# Nanobody edits against a molybdopterin synthase sulfur carrier subunit

The target was the sulfur carrier subunit of molybdopterin synthase from Gammaproteobacteria, a small protein that delivers sulfur during molybdenum cofactor synthesis.

Target sequence: MKANQIHIRFFASLREAVGCAELVQPLSEACQAADLLTMLANRKELAAVDFAERNLLVAINQQLAGWQDWVTPGDEVAFFPPVTGG

Starting binder, a 123-residue nanobody: QVQLVESGGGLVQAGGSLRLSCAASESIFSDDYMGWFRQAPGPEREFVATIKWGNGRRYYRNSVKGRFTISRDNAKNTVYLQMNNMKPEDTAVYYCAAQREYPVNPYEAYNYWGQGTQVTVSS

Here is the predicted structure of the unmutated complex.
Amino acid sequence: MKANQIHIRFFASLREAVGCAELVQPLSEACQAADLLTMLANRKELAAVDFAERNLLVAINQQLAGWQDWVTPGDEVAFFPPVTGG
Amino acid sequence: QVQLVESGGGLVQAGGSLRLSCAASESIFSDDYMGWFRQAPGPEREFVATIKWGNGRRYYRNSVKGRFTISRDNAKNTVYLQMNNMKPEDTAVYYCAAQREYPVNPYEAYNYWGQGTQVTVSS
Repeated sequence: MKANQIHIRFFASLREAVGCAELVQPLSEACQAADLLTMLANRKELAAVDFAERNLLVAINQQLAGWQDWVTPGDEVAFFPPVTGG
Repeated sequence: QVQLVESGGGLVQAGGSLRLSCAASESIFSDDYMGWFRQAPGPEREFVATIKWGNGRRYYRNSVKGRFTISRDNAKNTVYLQMNNMKPEDTAVYYCAAQREYPVNPYEAYNYWGQGTQVTVSS
């Protein structure tokens, strides 16, 4: 049984901008990663974080993903800026 | 441009089954999704089911889980929706959709859509 929520993690400069390393986002239906980011951007406590102006990557369950990829209730989703660890 | 051609819609009794097909005019890439959305009178278009082309991973709206099955035939660039145990609330225009490019902006996506096929479930 899915928990009707997802666990979100923030890393690097995004974590600093958000002010926390993780939060819980309610989610009862599958959605695309892009929709999830829109839901986060609309949260009042995150209004000062300009998600749309940042270059961000997304990972779903520890695998790098695209914005069209789907998340389901119970997933862990991470957002972070690009890392040039070359 | 990808063109999507749907078929298989129609009238069915409650409890019955229908199978929708959607053929793409071009090859679908491994990172792309093909799937189905539907629109009933009044409500907005809602997600029904989708499949990731490369690995076959499937996602469903909760209200159709266990009743609908999405599948694909890679050789024919075709996605199918098998709809079993249909209910009057499944009545809608069903649209095939392809999601083929990563969005440049997370708030926008590029998608291709079919013409829609009417599915009507009588009680």

The site lay mostly on target loops, including S28 to Q32 and the stretch from W67 to T72. Numbering is sequential along each chain, without an antibody scheme. Every structure here was computed, and every gain, loss or tie is an estimate rather than a measurement. Each candidate was made from, and compared with, the best design so far, called the parent. Edits always refer to the binder.

Candidate 1. Y33D+K52N+Y102L changed all three CDRs. Y33 had lain against target Q68, D69 and W70 and hydrogen-bonded to D69, K52 had formed a salt bridge with D69, and Y102 had touched Q68. Following these edits, predicted binding was greatly reduced. No reliable pose emerged, plausibly because target D69 lost both partners and faced a new negative charge.

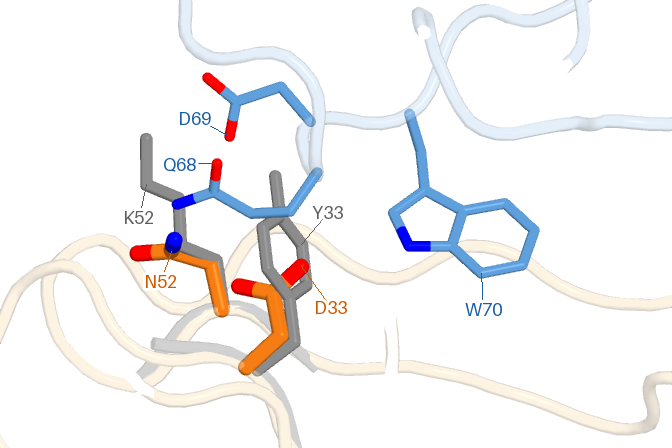
Y33D and K52N laid onto the parent's pose near target Q68, D69 and W70, with old side chains gray, new ones orange and target residues blue. Throughout, dashed lines are the polar contacts of just the one model drawn; the text goes by what most predictions agree on, which may be fewer bonds.

Candidate 2. Y33S+Q99N+Y102G shortened the two tyrosines beside target Q68, along with Q99, which had hydrogen-bonded to target Q32. The combination sharply weakened predicted binding. The complex could not be modelled with confidence. Smaller side chains probably covered less surface, though no single edit could be blamed.

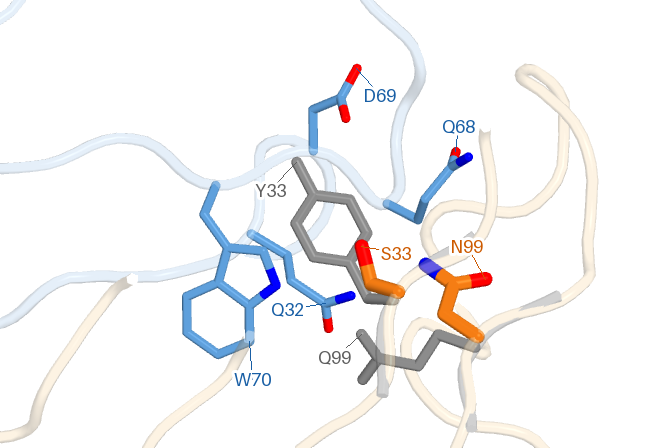
Y33S and Q99N on the parent's pose, with target Q32, Q68, D69 and W70.

Candidate 3. K52Y put an aromatic ring in place of the CDR2 lysine paired with target D69. The computed verdict was much reduced binding. No dependable pose remained. As the only edit, it suggested that the aspartate needed a positive partner, which tyrosine cannot be.

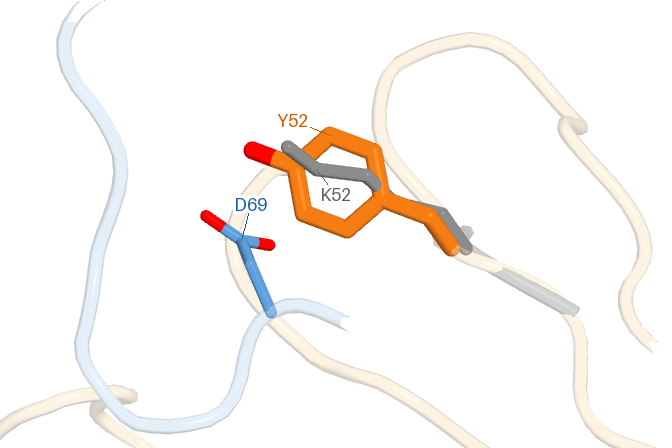
K52Y on the parent's pose, beside target D69.

Candidate 4. K52Q replaced the same salt-bridging lysine with a flexible, neutral amide. Binding was expected to fall far below the parent's. The pose was again uncertain. Glutamine can donate hydrogen bonds and is less bulky than tyrosine, so lost charge was the likeliest common cause.

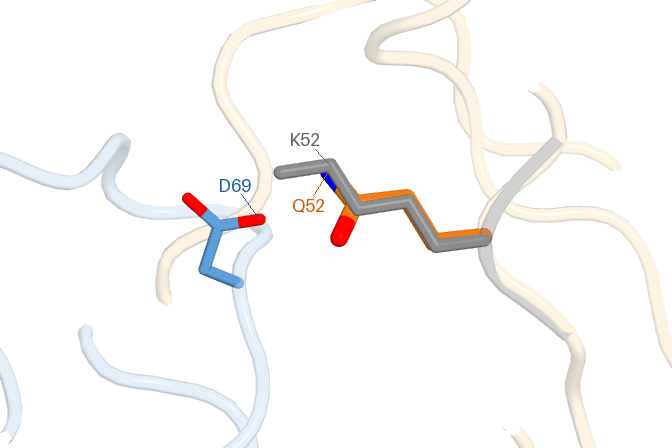
K52Q on the parent's pose, beside target D69.

Candidate 5. T50A+P106L altered T50, which had rested against target W70, and the CDR3 proline that met target L37 and W67. Following the pair, modelled binding dropped steeply. There was no trustworthy pose. Either less contact with the tryptophan or a loop freed from proline's constraint could have been responsible.

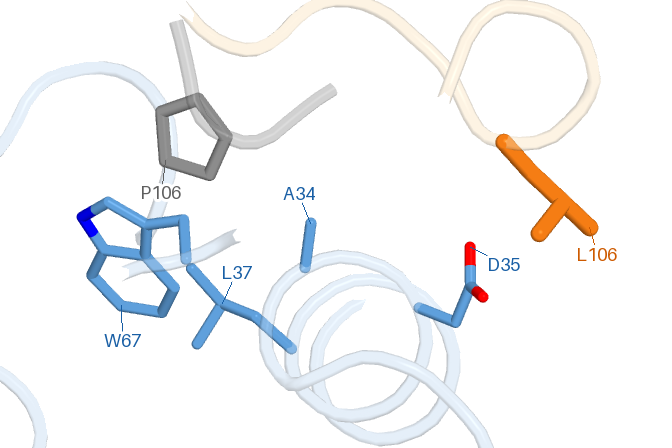
P106L on the parent's pose, near target A34, D35, L37 and W67.

Candidate 6. Y33G+T50E+Y102N replaced three residues that had lined target Q68, D69 and W70. These edits greatly weakened predicted binding. The binder found no convincing placement. Glycine removed the ring and hydroxyl at 33, while glutamate may have been costly to bury against a tryptophan and near an aspartate.

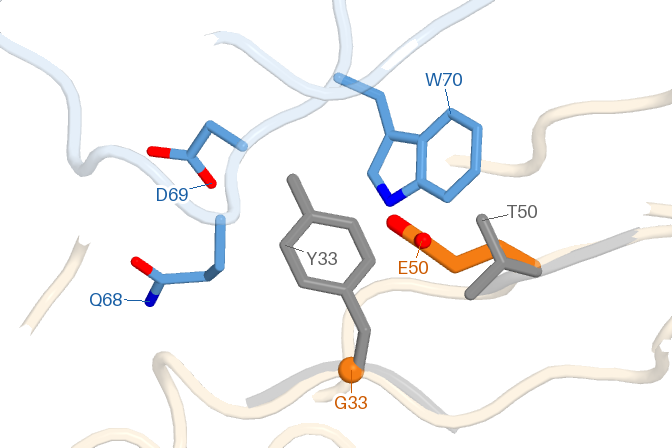
Y33G and T50E on the parent's pose, with target Q68, D69 and W70.

Candidate 7. Y59F+Y102L+P103S changed Y59, which had leaned on target W70 and T72, Y102 beside Q68, and P103, which had only grazed W67 and Q68. The verdict was a large predicted loss. The pose was unresolved. Phenylalanine kept the ring at 59, so the CDR3 edits were reasonable suspects, but neither was tested alone.

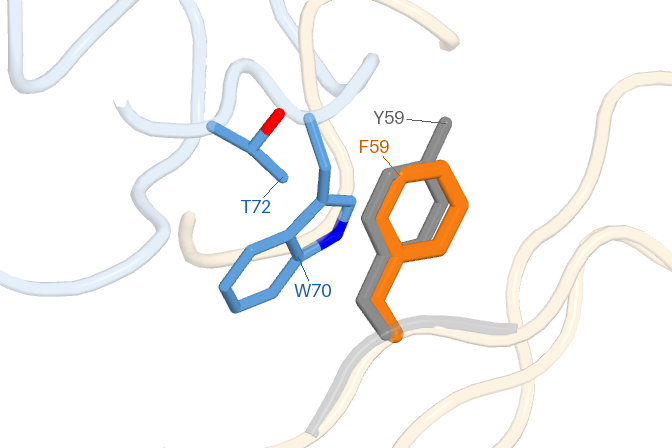
Y59F on the parent's pose, next to target W70 and T72.

Candidate 8. Y33V+Y59L made aliphatic residues of two tyrosines that had flanked target W70. Binding was expected to decrease greatly relative to the parent. No firm pose was obtained. Both replacements were hydrophobic, but valine could offer neither the reach of Y33 nor its hydrogen bond to target D69, which may have mattered.

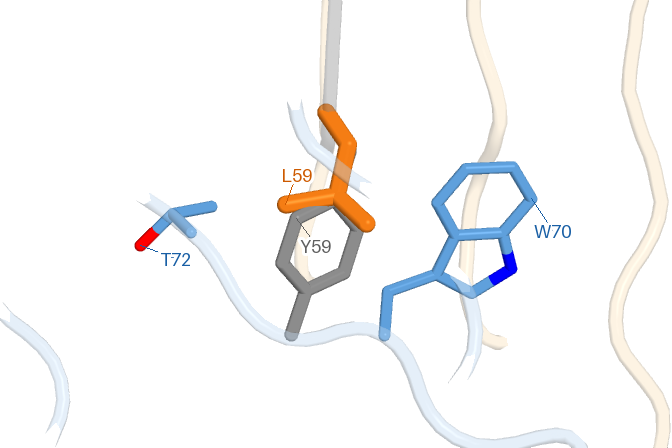
Y59L on the parent's pose, next to target W70 and T72.

Candidate 9. Y33H+K52R+Y102I changed both partners of target D69 and the CDR3 tyrosine touching Q68. Following these edits, computed binding was far lower. The model gave no credible pose. Arginine preserved the charge at 52, so suspicion leaned toward the lost tyrosines.

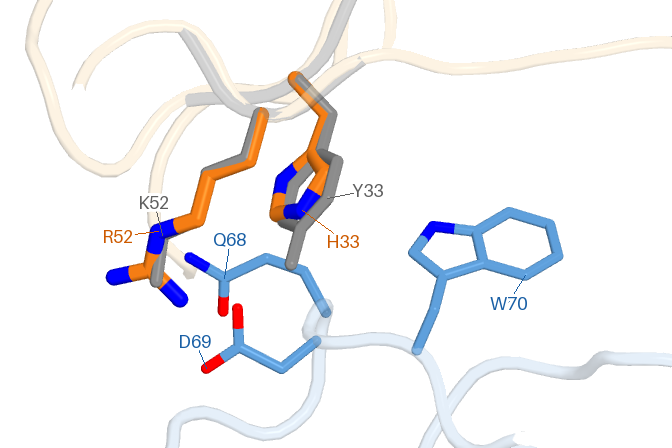
Y33H and K52R on the parent's pose, with target Q68, D69 and W70.

Candidate 10. T50Y enlarged the small CDR2 residue against target W70. The edit had little effect on predicted binding, and the parent was kept. Y50 still met W70, but the pose shifted. Binder Y33 gained a hydrogen bond to the W70 backbone, R57 a salt bridge with target D75, and Y59 contact with A30. Binder D31 and Y33 lost their contacts with Q68, and P106 left L37. The gains and losses apparently cancelled.

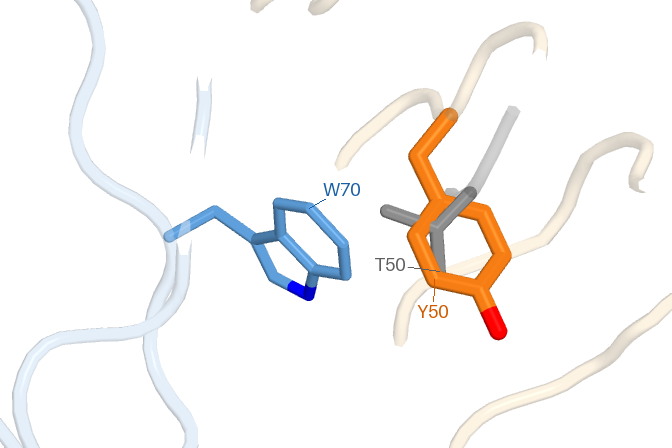
T50Y beside target W70.

Candidate 11. D31Y+T50S+Q99Y changed D31, which had a backbone hydrogen bond with target Q68, T50 against W70, and Q99, the partner of Q32. The computed verdict was much weaker binding. No pose could be trusted. Two new rings may have crowded these polar contacts, although their effects were not separated from that of T50S.

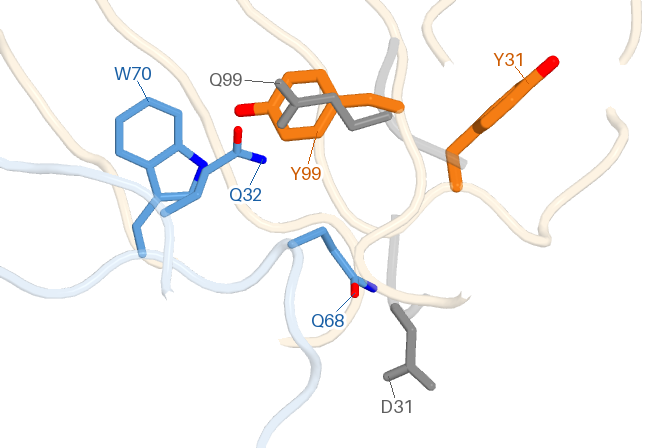
Q99Y and D31Y on the parent's pose, with target Q32, Q68 and W70.

Candidate 12. G54D+R57S altered two CDR2 residues with no consistent target contact. Binding was expected to decrease relative to the parent. The pose became uncertain, which direct contacts did not explain. Losing glycine's flexibility, or making the loop more negative near an acidic site, might have contributed.

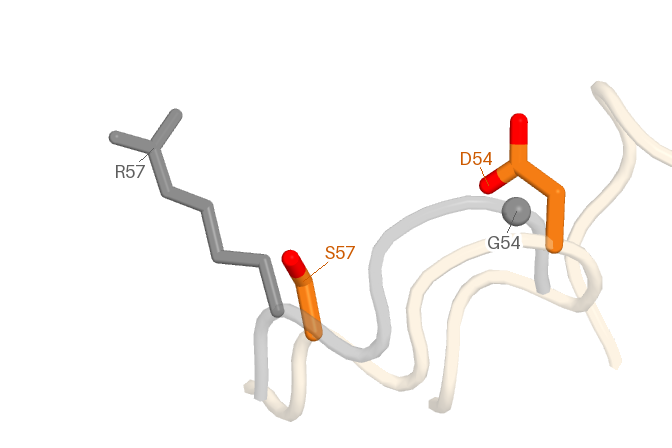
R57S and G54D, with no target residue near enough to draw.

Candidate 13. Y59V+Y107V shrank Y59, against target W70 and T72, and Y107, against target T38 and A52. Following the pair, predicted binding was essentially unaltered, and the parent stayed. V59 still reached W70, while V107 only brushed A34. New hydrogen bonds, from binder R57 to the W70 backbone and from N62 to target E29, may have compensated. Neither ring seemed indispensable.

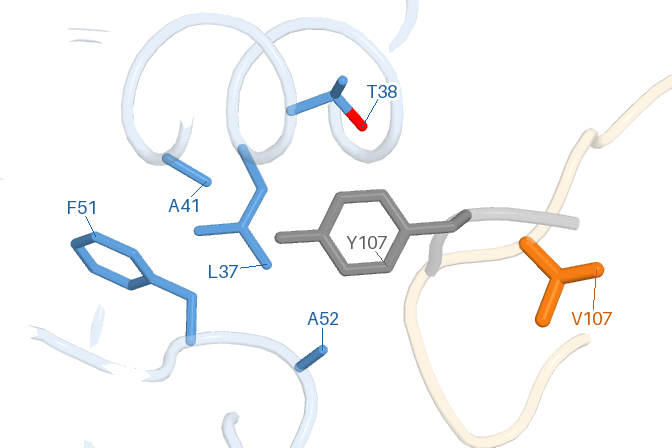
Y107V near target L37, T38, A41, F51 and A52.

Candidate 14. D31N neutralized the CDR1 aspartate that had a backbone hydrogen bond with target Q68. The edit improved predicted binding, and this candidate became the parent. N31 kept that bond, while binder P106 lost contact with target L37 and W67. With no contact gained, one possible reason was less repulsion near target D69.

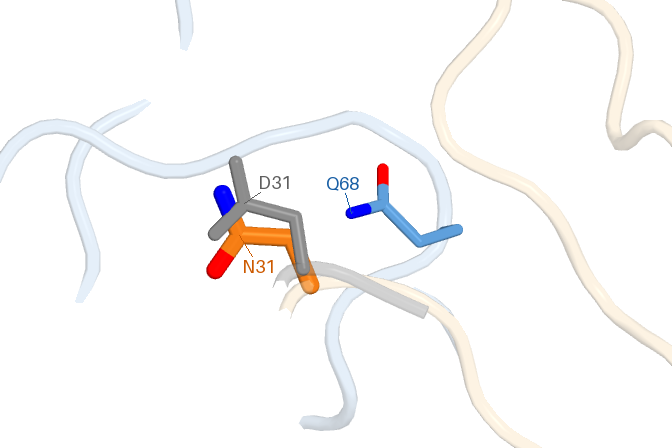
D31N beside target Q68.

Candidate 15. P103A+V104T changed two CDR3 residues that had no lasting target contact in the new parent. The verdict was a steep fall in predicted binding. No reliable pose was found. Contacts offered no explanation, but the proline and valine may have supported the loop's shape.

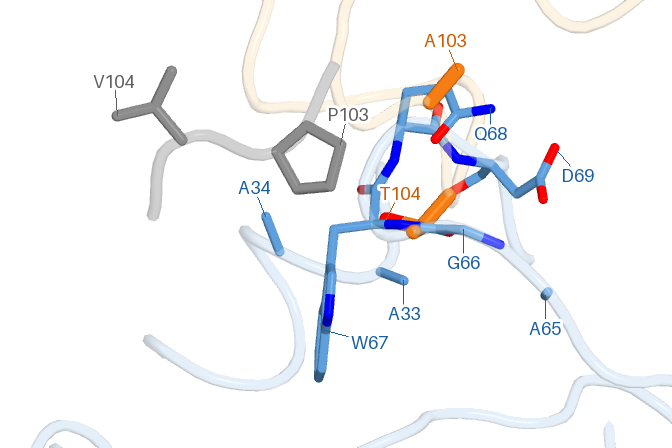
V104T and P103A on the parent's pose, near target A33, A34 and A65 through D69.

Candidate 16. I28L+N31D+V104S restored aspartate at the position bonded to target Q68 and changed two residues without regular target contacts. Binding was expected to drop far below the parent's. The placement was doubtful. Undoing D31N probably cost something, but the starting design had held a pose with D31, so the other edits likely contributed.

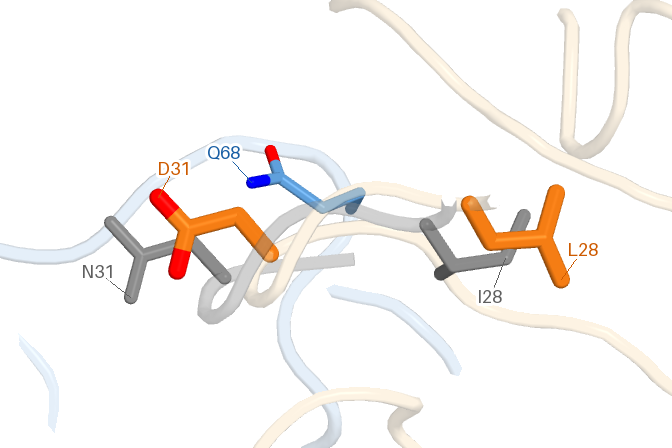
N31D and I28L, with target Q68.

Candidate 17. K52R+E108R+A109S changed the lysine paired with target D69, a CDR3 glutamate with no stable contact, and an alanine that skimmed target Q32 and A34. Following these edits, predicted binding was enhanced, and all three were carried forward. R52 only lightly touched D69, and neither R108 nor S109 made a persistent contact. A more positive binder may have suited the acidic site, but contacts did not explain the gain and no edit was isolated.

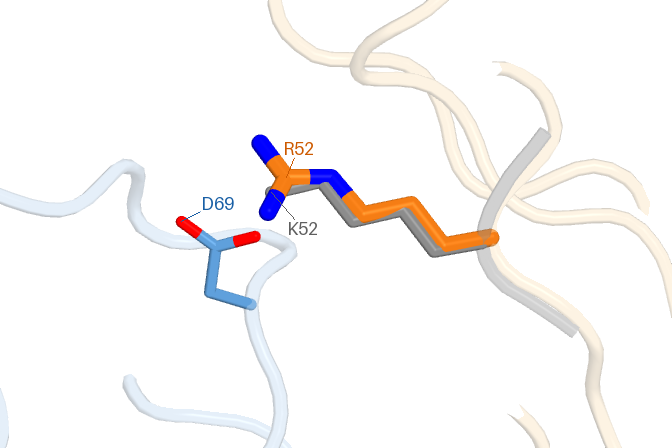
K52R beside target D69.

Candidate 18. I28M replaced a branched CDR1 residue that had no regular target contact. The edit greatly weakened predicted binding. M28 also stayed clear of the target. Binder Q99 gained contact with target Q68 and Y110 with W70, while framework F37 lost its contact with W70. The effect seemed indirect, perhaps through the way I28 supported CDR1.

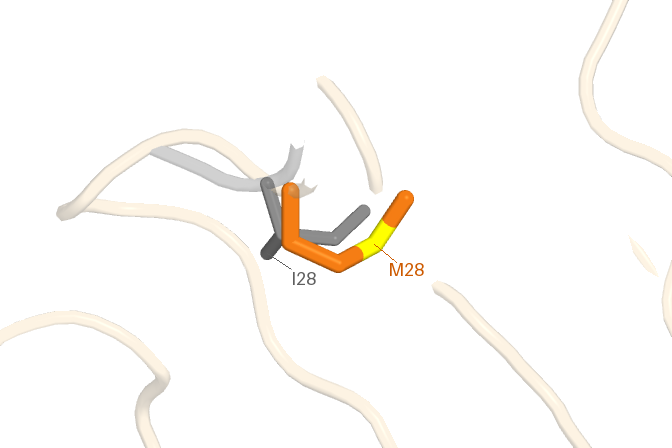
I28M, with no target residue near enough to draw.

Candidate 19. R58M+Y102D changed a CDR2 arginine and a CDR3 tyrosine, neither in consistent contact with the target in this parent. The computed verdict was improved binding, and both edits were kept. Neither new residue engaged the target, but binder N111 gained a hydrogen bond to target Q32, perhaps through a resettling of CDR3. Since the edits made the binder less positive, net charge alone could not explain the gains in this series.

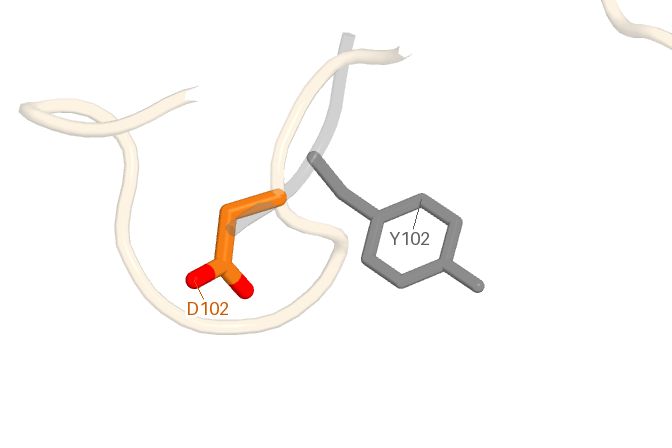
Y102D, with no target residue near enough to draw.

The best design was candidate 19, carrying D31N+K52R+R58M+Y102D+E108R+A109S. It had a confidently modelled interface and was predicted to bind far better than the start.

Final sequence: QVQLVESGGGLVQAGGSLRLSCAASESIFSNDYMGWFRQAPGPEREFVATIRWGNGRMYYRNSVKGRFTISRDNAKNTVYLQMNNMKPEDTAVYYCAAQREDPVNPYRSYNYWGQGTQVTVSS

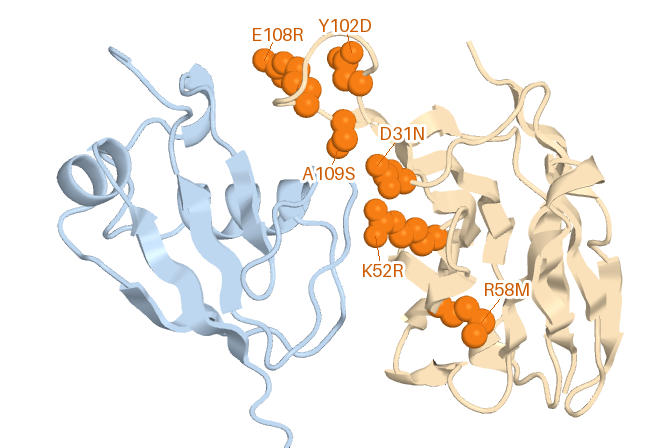
The final complex, with the target pale blue, the binder pale orange and side chains that differ from the start as orange spheres.

The predictions favored a binder that surrounded target W70 and paired with D69. In the final model, binder Y33, F37, F47, T50, Y59 and Q99 enclosed W70 with mostly aromatic or uncharged side chains. There was some latitude, since tyrosine at 50 was tolerated, as was valine at 59 alongside Y107V. Target D69 took a hydrogen bond from Y33 and a salt bridge from R52. Position 52 appeared to need a positive charge, and every candidate lacking Y33 fared much worse, though always with other edits present.

Around that center, the models favored neutral polar residues: binder N31 at target Q68, N62 at S28 and E29, Q99 and N111 at Q32, and S109 against W67 and Q68. Binder Y107 ended up against target N55, L56, L57 and P82, away from its original partners, so CDR3 contacts looked adjustable.

The predictions argued against a neutral residue at 52, aspartate at 31 and methionine at 28. They also suggested caution with G54, R57, P103 and V104, which made little direct contact but were changed only in candidates that lost ground.